# Designing a minibinder against hydroxyacylglutathione hydrolase

The target was hydroxyacylglutathione hydrolase from Alphaproteobacteria.

Target sequence: MADPLSIRAIPILNDNYAWFVHDGPTGAAAMVDPAEDAPLVAAIDAAGGRLDLILLTHHHADHVAAAAALRTRYGARIVGAAADAWRLPALDIAVHDGDTVPLGRAEARVMATPGHTTGEVSYYFPAGPALFCGDTLFSMGCGRLFEGTAADMYASLRRIAALPDETLVCCGHEYTQSNARFALHVDPDNMALRARARQVAILRGEGRPTVPVTLAEERATNPFLRAGDVATLARLRREKDGF

Starting binder sequence: MKLLRPDPQGDWRLEEHPSGKKFSLYTRTEAGRWDRIIFWSRAIAEAFLPRWRRRRRRARRRRRRRRR

The predicted pose of the binder on its target:
């Protein structure tokens, strides 16, 4: 019975997700990328009123804006990339690629995943398995390259693609329907993609979240994960930016 | 996804993932948006639901009292 995490996708702001991660056996809890106070307080209190960690993927305001308030309210410790500490909220735990951070009986394994930003990290929980990947990987998409290069993003996505098939991809935004339109434009005969796009249309018509999604499904449908080299990813990213 | 339990009032739904190993409980927030909670067993998802329903009933009663 002392088994894996429960994982909650909490819609905040216009199209962001914060993620609540709860270790069932111990009651330990984490919040990923908290940027809006009231809905997150409601979710934490519904689960018992405990928050141990705040996990920040990167510095953009829509991923960090409620971190300090939640730290104060619950006594949580803020975790983020050491390389980004100068622009993140004040960190309690500064992490590097390959570090682990305990959450009750579970752990987050830190992966540096630059591309969208230079300091972006993703948090991999083997107990899910689940990946909290901020704005690096979306369902059927990837982040815009504001600071990193296509080579950075390609390498980051290759590392993500090596995780187990059943890994839940827990990303920062509800961009799936928009991403599906571009994905169908560049890969129209992909039957798995067509099926996923139909599912997404139904979910979004009902206002329901389209994530998390398995990594296996993303490997089959996401043009940025399916890109075979840096040049292909760069072309796709440029095309999507003008799409 | 297999629908296991609908809410007649439309405030939640419980679905089974294709693998049979995970379960999604969708709930409507007070702001009218949907969140989604993934649990590793149906029993755990169902144990969560009564607590959520009690909190929602209390919130609705407080709103109605303020409007009177």
């Amino acid at each position: 019975m002392a088994d894996p995490l429960s994982i909650r996708a909490i819609p905040i702001l216009n199209d962001n997700y914060a993620w609540f991660v709860h270790d069932g056996p111990t009651g330990a809890a984490a919040m990923v990328d908290p940027a809006e106070d009231a809905p997150l307080v409601a979710a934490i209190d519904a689960a018992g009123g405990r928050l141990d960690l705040i996990l920040l993927t990167h510095h953009h305001a829509d991923h960090v804006a409620a971190a300090a308030a939640l730290r104060t309210r619950y006594g949580a410790r803020i975790v983020g990339a050491a390389a980004d500490a100068w622009r993140l909220p004040a960190l309690d735990i500064a992490v590097h690629d390959g570090d682990t951070v305990p959450l009750g009986r579970a752990e987050a394994r830190v992966m540096a995943t630059p591309g969208h930003t230079t300091g972006e990290v993703s948090y991999y929980f083997p107990a899910g398995p689940a990946l909290f990947c901020g704005d690096t990987l979306f369902s059927m998409g990837c982040g815009r390259l504001f600071e990193g290069t296509a080579a950075d993003m390609y390498a980051s996505l290759r590392r993500i693609a090596a995780l187990p098939d059943e890994t839940l991809v827990c990303c920062g935004h509800e961009y799936t329907q928009s991403n599906a339109r571009f994905a169908l434009h560049v890969d129209p005969d992909n039957m798995a993609l067509r099926a996923r796009a139909r599912q997404v249309a139904i979910l979004r018509g009902e206002g329901r979240p389209t994530v998390p999604v398995t990594l296996a499904e993303e490997r089959a449908t996401n043009p940025f994960l399916r890109a075979g080299d840096v040049a292909t990813l760069a072309r796709l990213r440029r095309e999507k930016d003008g799409f | 996804m297999k629908l296991l339990r609908p809410d007649p009032q439309g405030d939640w739904r419980l679905e089974e993932h294709p693998s049979g190993k995970k379960f999604s409980l969708y709930t409507r927030t007070e702001a009218g948006r949907w969140d989604r909670i993934i649990f590793w067993s149906r029993a755990i998802a169902e144990a969560f639901l009564p607590r959520w329903r009690r909190r929602r009933r209390r919130a609705r009663r407080r709103r109605r009292r303020r409007r009177r």

All structures and binding changes described here were predicted by computation, and none was measured.

## The binder's fourth strand and its neighbors

In step 1, tyrosine in place of Trp34 and lysine in place of Arg36 were predicted to strongly disfavor binding. The tryptophan had lain against the target's Gly207 and Arg208 and hydrogen-bonded to the Glu206 backbone; tyrosine kept only the Arg208 contact. Lysine preserved the main-chain pairing with target Ala9 but lost arginine's hydrogen bonds to the Val211 and Pro212 backbone. Both replacements were chemically conservative, yet each gave up contacts.

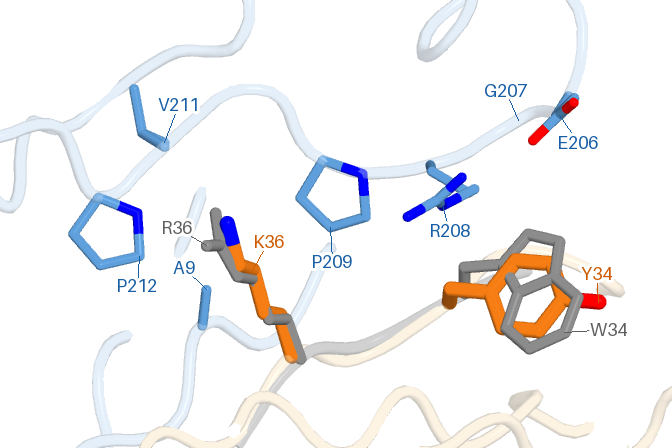
Lysine in place of Arg36 and tyrosine in place of Trp34 near target Ala9, Glu206, Arg208 and Pro212, with old side chains gray, new ones orange and target residues blue. Only one of the repeated predictions is pictured each time, with dashes for its possible hydrogen bonds; some don't hold up in repeat predictions, and the text doesn't count them.

Step 2, with methionine in place of Arg33 and leucine in place of Ile38, ranked far below the template, still the starting design, in predicted binding. No reliable pose emerged. Arg33 had rested on target Pro11 and hydrogen-bonded to the backbone of Leu13 and Asn14, which methionine's side chain cannot do. Ile38 had paired with target Ile7 while packing against Leu168 and Pro212, where leucine's different branching may have fitted poorly.

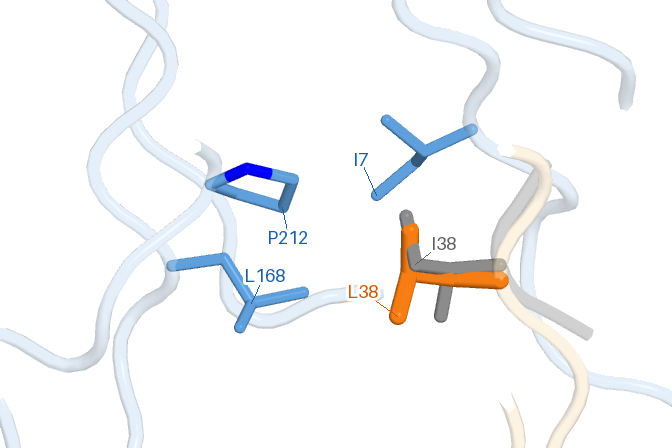
Leucine in place of Ile38, with target Ile7, Leu168 and Pro212.

For step 3, histidine in place of Glu15, glutamate in place of Lys22 and glutamine in place of Arg33 gave greatly impaired binding in the model. The binder could not be placed with confidence. The replacements removed the acid that paired with target Arg208, the lysine lying on Leu168 and the arginine that reached the Leu13 loop, and any of these could have mattered.

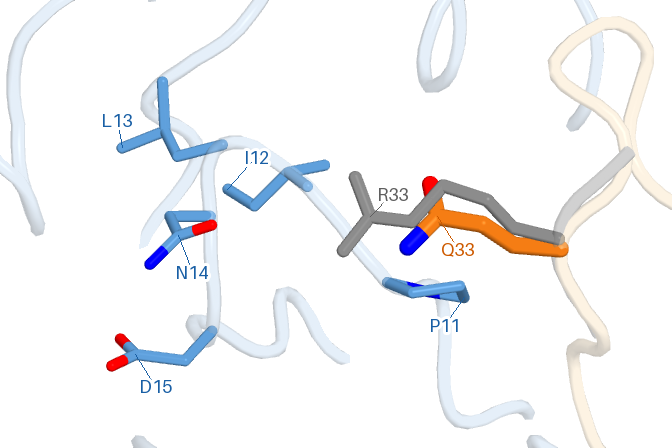
Glutamine in place of Arg33, beside the target loop from Pro11 to Asp15.

Introducing glutamine in place of Trp34 and valine in place of Arg36 in step 4 sharply decreased predicted affinity. The pose was again uncertain. Glutamine offered little nonpolar surface to lay against target Gly207 and Arg208, and valine could not make arginine's hydrogen bonds to Val211 and Pro212. This step alone could not apportion the loss.

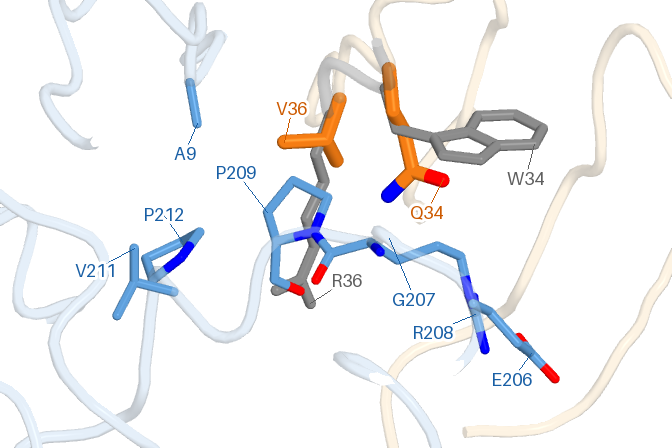
Valine in place of Arg36 and glutamine in place of Trp34, laid onto the template's pose, with target Ala9, Glu206 to Pro209, Val211 and Pro212.

In step 5, aspartate in place of Lys22, tyrosine in place of Ile38 and lysine in place of Arg55 were computed to disfavor binding heavily. There was no dependable pose to inspect. Binder Lys22 and Ile38 had both touched target Leu168, a greasy side chain that a short acid or a bulky phenol might suit poorly. Arg55, on the binder's helix, had hydrogen-bonded to the backbone of target Asp45.

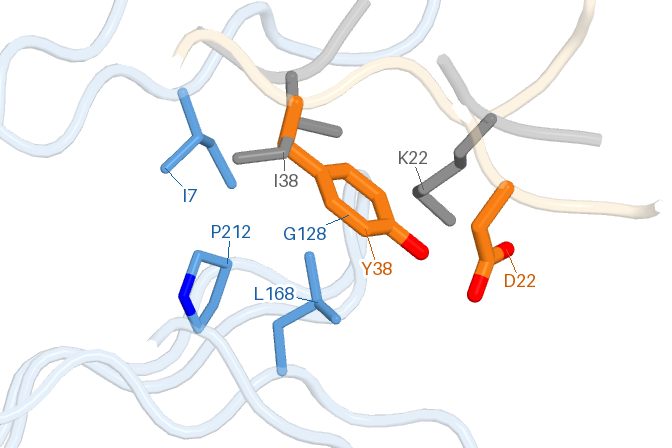
Tyrosine in place of Ile38 and aspartate in place of Lys22, with target Ile7, Gly128, Leu168 and Pro212.

Step 6, with valine in place of Arg36 and alanine in place of Ile44, ranked above the template in predicted binding and became the new template. Valine kept the main-chain bond to target Ala9 and the packing on Pro209, while giving up Val211 and Pro212. Binder position 44 only grazed the target before and after. The contacts did not explain the gain, though valine's preference for strands may have helped. Its acceptance here cast suspicion on the glutamine in step 4.

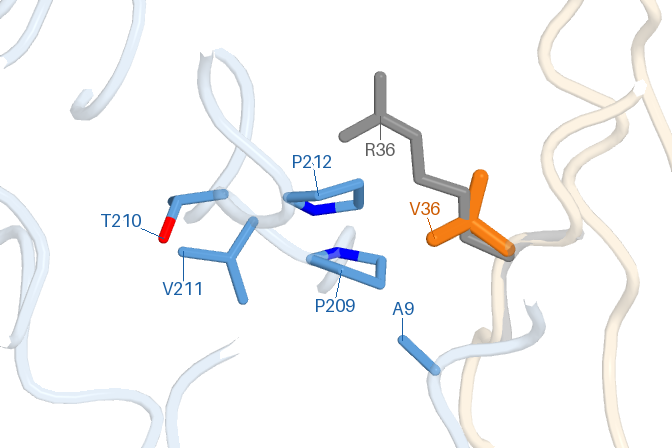
Valine in place of Arg36, with target Ala9 and Pro209 to Pro212.

For step 7, aspartate in place of Gln9, arginine in place of Val36 and proline in place of Arg54 left modelled binding essentially unaltered, and the template stayed. Arginine recovered its hydrogen bonds to the backbone of target Val211 and Pro212. Binder positions 9 and 54 had no lasting target contact, although Arg55, next to the new proline, lost its packing on target Ala46. Either the recovered bonds were worth little or the other replacements offset them.

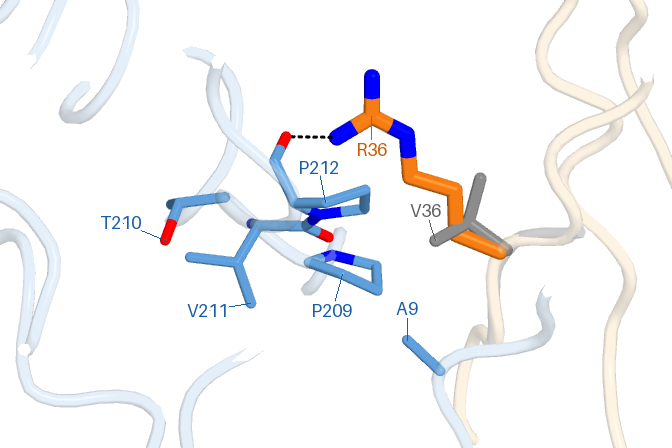
Arginine in place of Val36, with target Ala9 and Pro209 to Pro212.

## Around the target's Arg208, Pro209 and Arg8

Introducing aspartate in place of Tyr26 and methionine in place of Val36 in step 8 greatly decreased predicted affinity. The model settled on no clear pose. The tyrosine ring had covered target Arg208 and Pro209, and valine had also touched that proline. Aspartate might seem a natural partner for arginine, but it lacks a ring's packing surface; the flexible methionine may also have contributed.

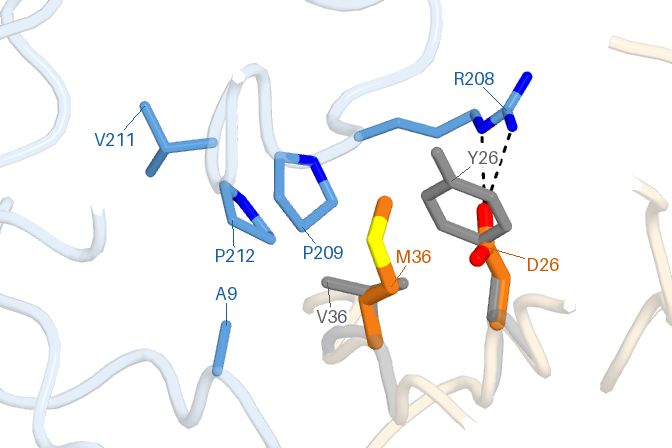
Methionine in place of Val36 and aspartate in place of Tyr26, with target Ala9, Arg208, Pro209, Val211 and Pro212.

In step 9, tyrosine in place of Trp34 and asparagine in place of Arg55 were predicted to strongly disfavor binding. As in step 1, tyrosine held on to target Arg208 but lost Glu206 and Gly207. Arginine had packed on target Asp45 and Ala46, whereas the shorter asparagine only brushed Ala46. The repeated result made Tyr34 a likely liability, though it was never tested alone.

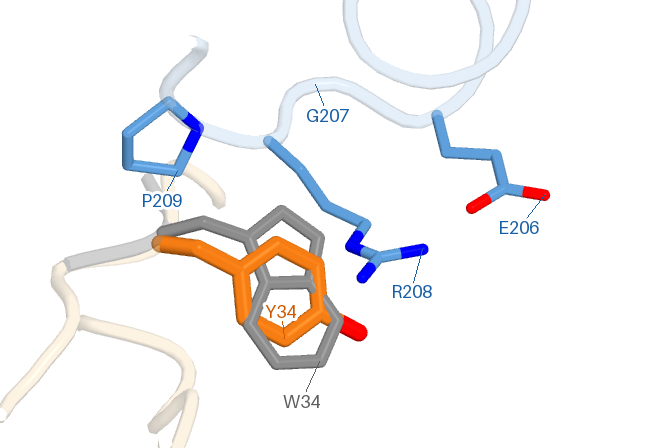
Tyrosine in place of Trp34, with target Glu206 to Pro209.

Step 10, with valine in place of Glu15, glutamate in place of Asp35 and phenylalanine in place of Val36, fell far below the template in computed binding. No trustworthy pose was found. Valine could not sustain the salt bridge to target Arg208, glutamate lengthened the acid that had paired with Arg8, and phenylalanine may have crowded the strand pairing at Ala9.

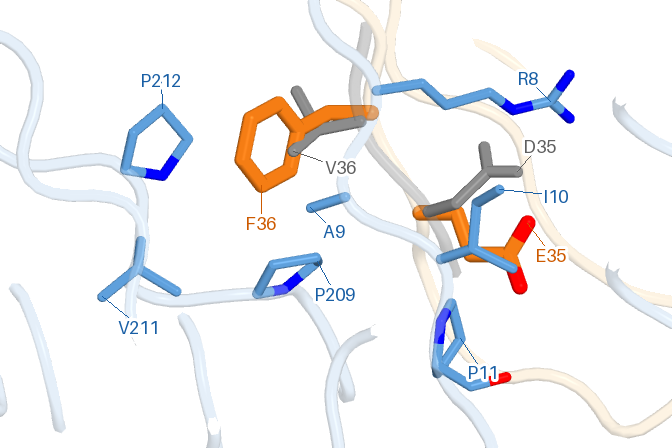
Phenylalanine in place of Val36 and glutamate in place of Asp35, laid onto the template's pose, with target Arg8 to Pro11, Pro209, Val211 and Pro212.

For step 11, tryptophan in place of His17, isoleucine in place of Trp34 and threonine in place of Ile37 improved modelled binding, and all were carried forward. Histidine had made no stable contact, whereas tryptophan reached target Leu168 and Thr214. Isoleucine traded Glu206 and Gly207 for Pro209 while retaining Arg208. Threonine packed on target Arg8 as its predecessor had, and binder Arg33 lost its bond to Asn14. The new nonpolar contacts plausibly drove the gain. The Glu206 hydrogen bond was dispensable here, so its loss alone was an unconvincing explanation for the Tyr34 results.

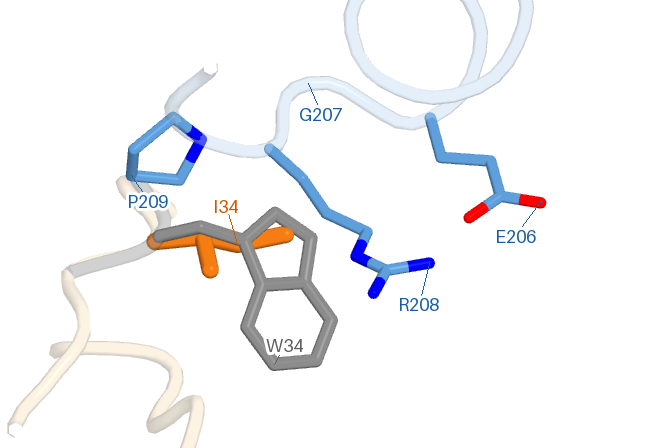
Isoleucine in place of Trp34, with target Glu206 to Pro209.

## The Leu168 patch and the edge of the target's sheet

Introducing tyrosine in place of Trp17, arginine in place of Lys22 and arginine in place of Phe39 in step 12 decreased predicted affinity. The smaller ring only skimmed target Leu168, Pro212 and Thr214. Arg22 added hydrogen bonds to the backbone of target Gly128 and Glu166, and Arg39 touched Asp3 as well as Ser6. Elsewhere, binder Arg33 regained Asn14 and Trp40 gained packing, while Ser41 lost its bond to target Asp3. The additions apparently did not make up for what was lost.

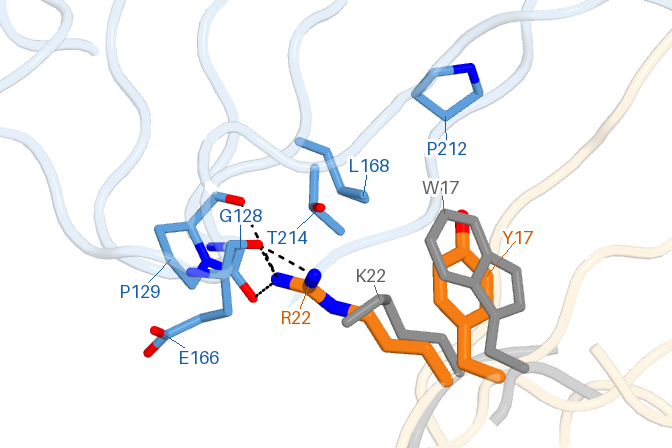
Arginine in place of Lys22 and tyrosine in place of Trp17, with target Gly128, Pro129, Glu166, Leu168, Pro212 and Thr214.

In step 13, arginine in place of Pro6 and alanine in place of Asp35 were predicted to favor binding, and both entered the template. Binder position 6 stayed clear of the target. Alanine gave up the salt bridge to target Arg8, but binder Thr27 and Thr37 now hydrogen-bonded to that arginine. Binder Arg33 recovered its bond to Asn14, while Trp17 lost Thr214. Removing the acid may have let Arg8 settle among the threonines, though an effect of Arg6 on the binder's fold could not be excluded.

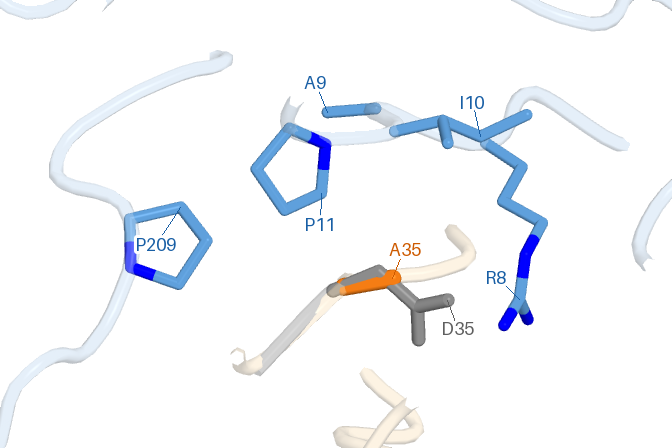
Alanine in place of Asp35, with target Arg8 to Pro11 and Pro209.

Step 14, with methionine in place of Trp17 and lysine in place of Phe39, ranked below the template in predicted binding. Methionine scarcely reached target Leu168, while lysine kept the packing on Ser6 and added a hydrogen bond to it. Binder Arg13, Lys22 and Trp40 also picked up contacts. As in step 12, new polar bonds seemed a poor exchange for the large aromatic side chains.

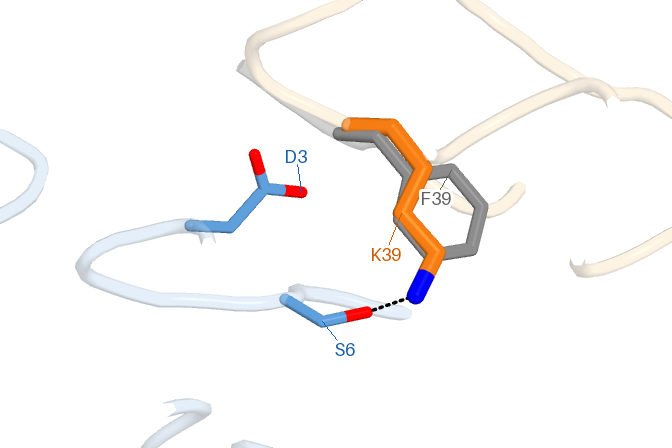
Lysine in place of Phe39, with target Asp3 and Ser6.

For step 15, tyrosine in place of Ile38 and glutamate in place of Arg51 severely impaired modelled binding. Tyrosine kept the main-chain bond to target Ile7 and packed on Ile7 and Leu168, but lost Pro212. Binder Lys22 came off Leu168, while Trp17 regained Thr214. Position 51 only grazed target Ala46 either way, so a poor fit of the ring was the likelier cause, although the charge reversal could have contributed.

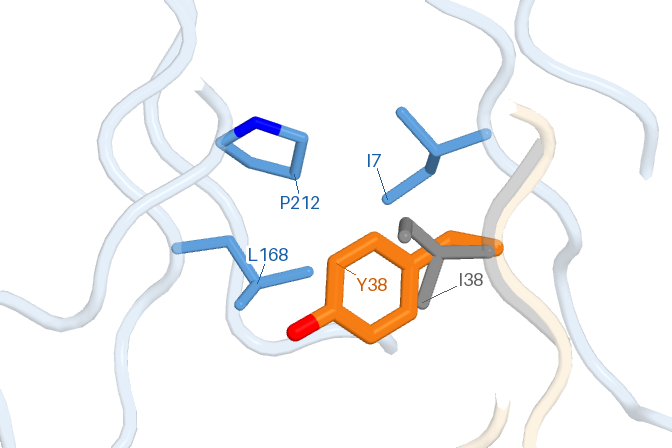
Tyrosine in place of Ile38, with target Ile7, Leu168 and Pro212.

## The flanks of the paired strands

Introducing isoleucine in place of Glu15, phenylalanine in place of Tyr26 and leucine in place of Phe39 in step 16 decreased predicted affinity. Phenylalanine preserved the packing on target Arg208 and Pro209, but isoleucine forfeited the Arg208 salt bridge and leucine hardly met Ser6. Binder Thr37 also lost its bond to target Arg8. These losses apparently outweighed gains that included a salt bridge from binder Arg13 to target Glu206.

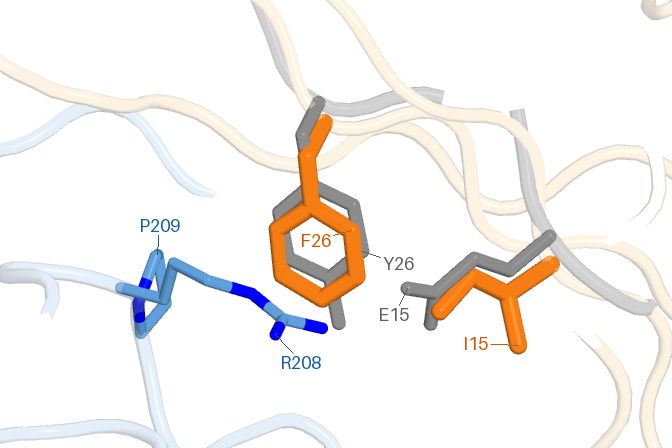
Phenylalanine in place of Tyr26 and isoleucine in place of Glu15, with target Arg208 and Pro209.

## What the predictions favor

The best design was the template from step 13, with a confidently modelled interface and predicted binding far better than the start. It carried Arg6, Trp17, Ile34, Ala35, Val36, Thr37 and Ala44.

Final binder sequence: MKLLRRDPQGDWRLEEWPSGKKFSLYTRTEAGRIAVTIFWSRAAAEAFLPRWRRRRRRARRRRRRRRR

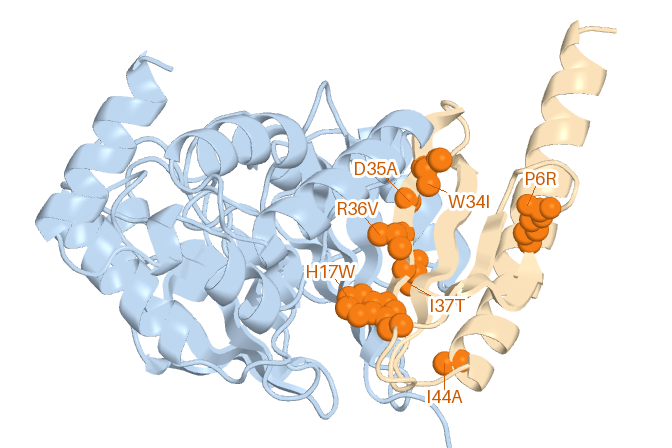
The whole final complex, with the target pale blue, the binder pale orange and the side chains that differ from the start as orange spheres.

Since replacements always came in groups, individual preferences remained inferences. The predictions favored a binder strand pairing through positions 36 and 38 with target Ala9 and Ile7, with compact, β-branched side chains at 34, 36 and 38, although arginine also served at 36. Target Leu168 was best covered by binder Trp17, Lys22, Ile38 and Trp40. Target Arg208 suited an acid at binder position 15 and a ring at 26, whereas Arg8 suited threonines at 27 and 37 with alanine at 35. Binder Arg33 held the backbone of target Leu13 and Asn14, Phe39 covered Ser6, and Arg55 rested on Asp45 and Ala46.

The predictions argued against tyrosine or glutamine at binder position 34, leucine or tyrosine at 38, and smaller side chains at 17. Every variant that replaced binder Glu15, Arg33 or Phe39 also lost ground, and extra hydrogen bonds were no dependable substitute for close packing.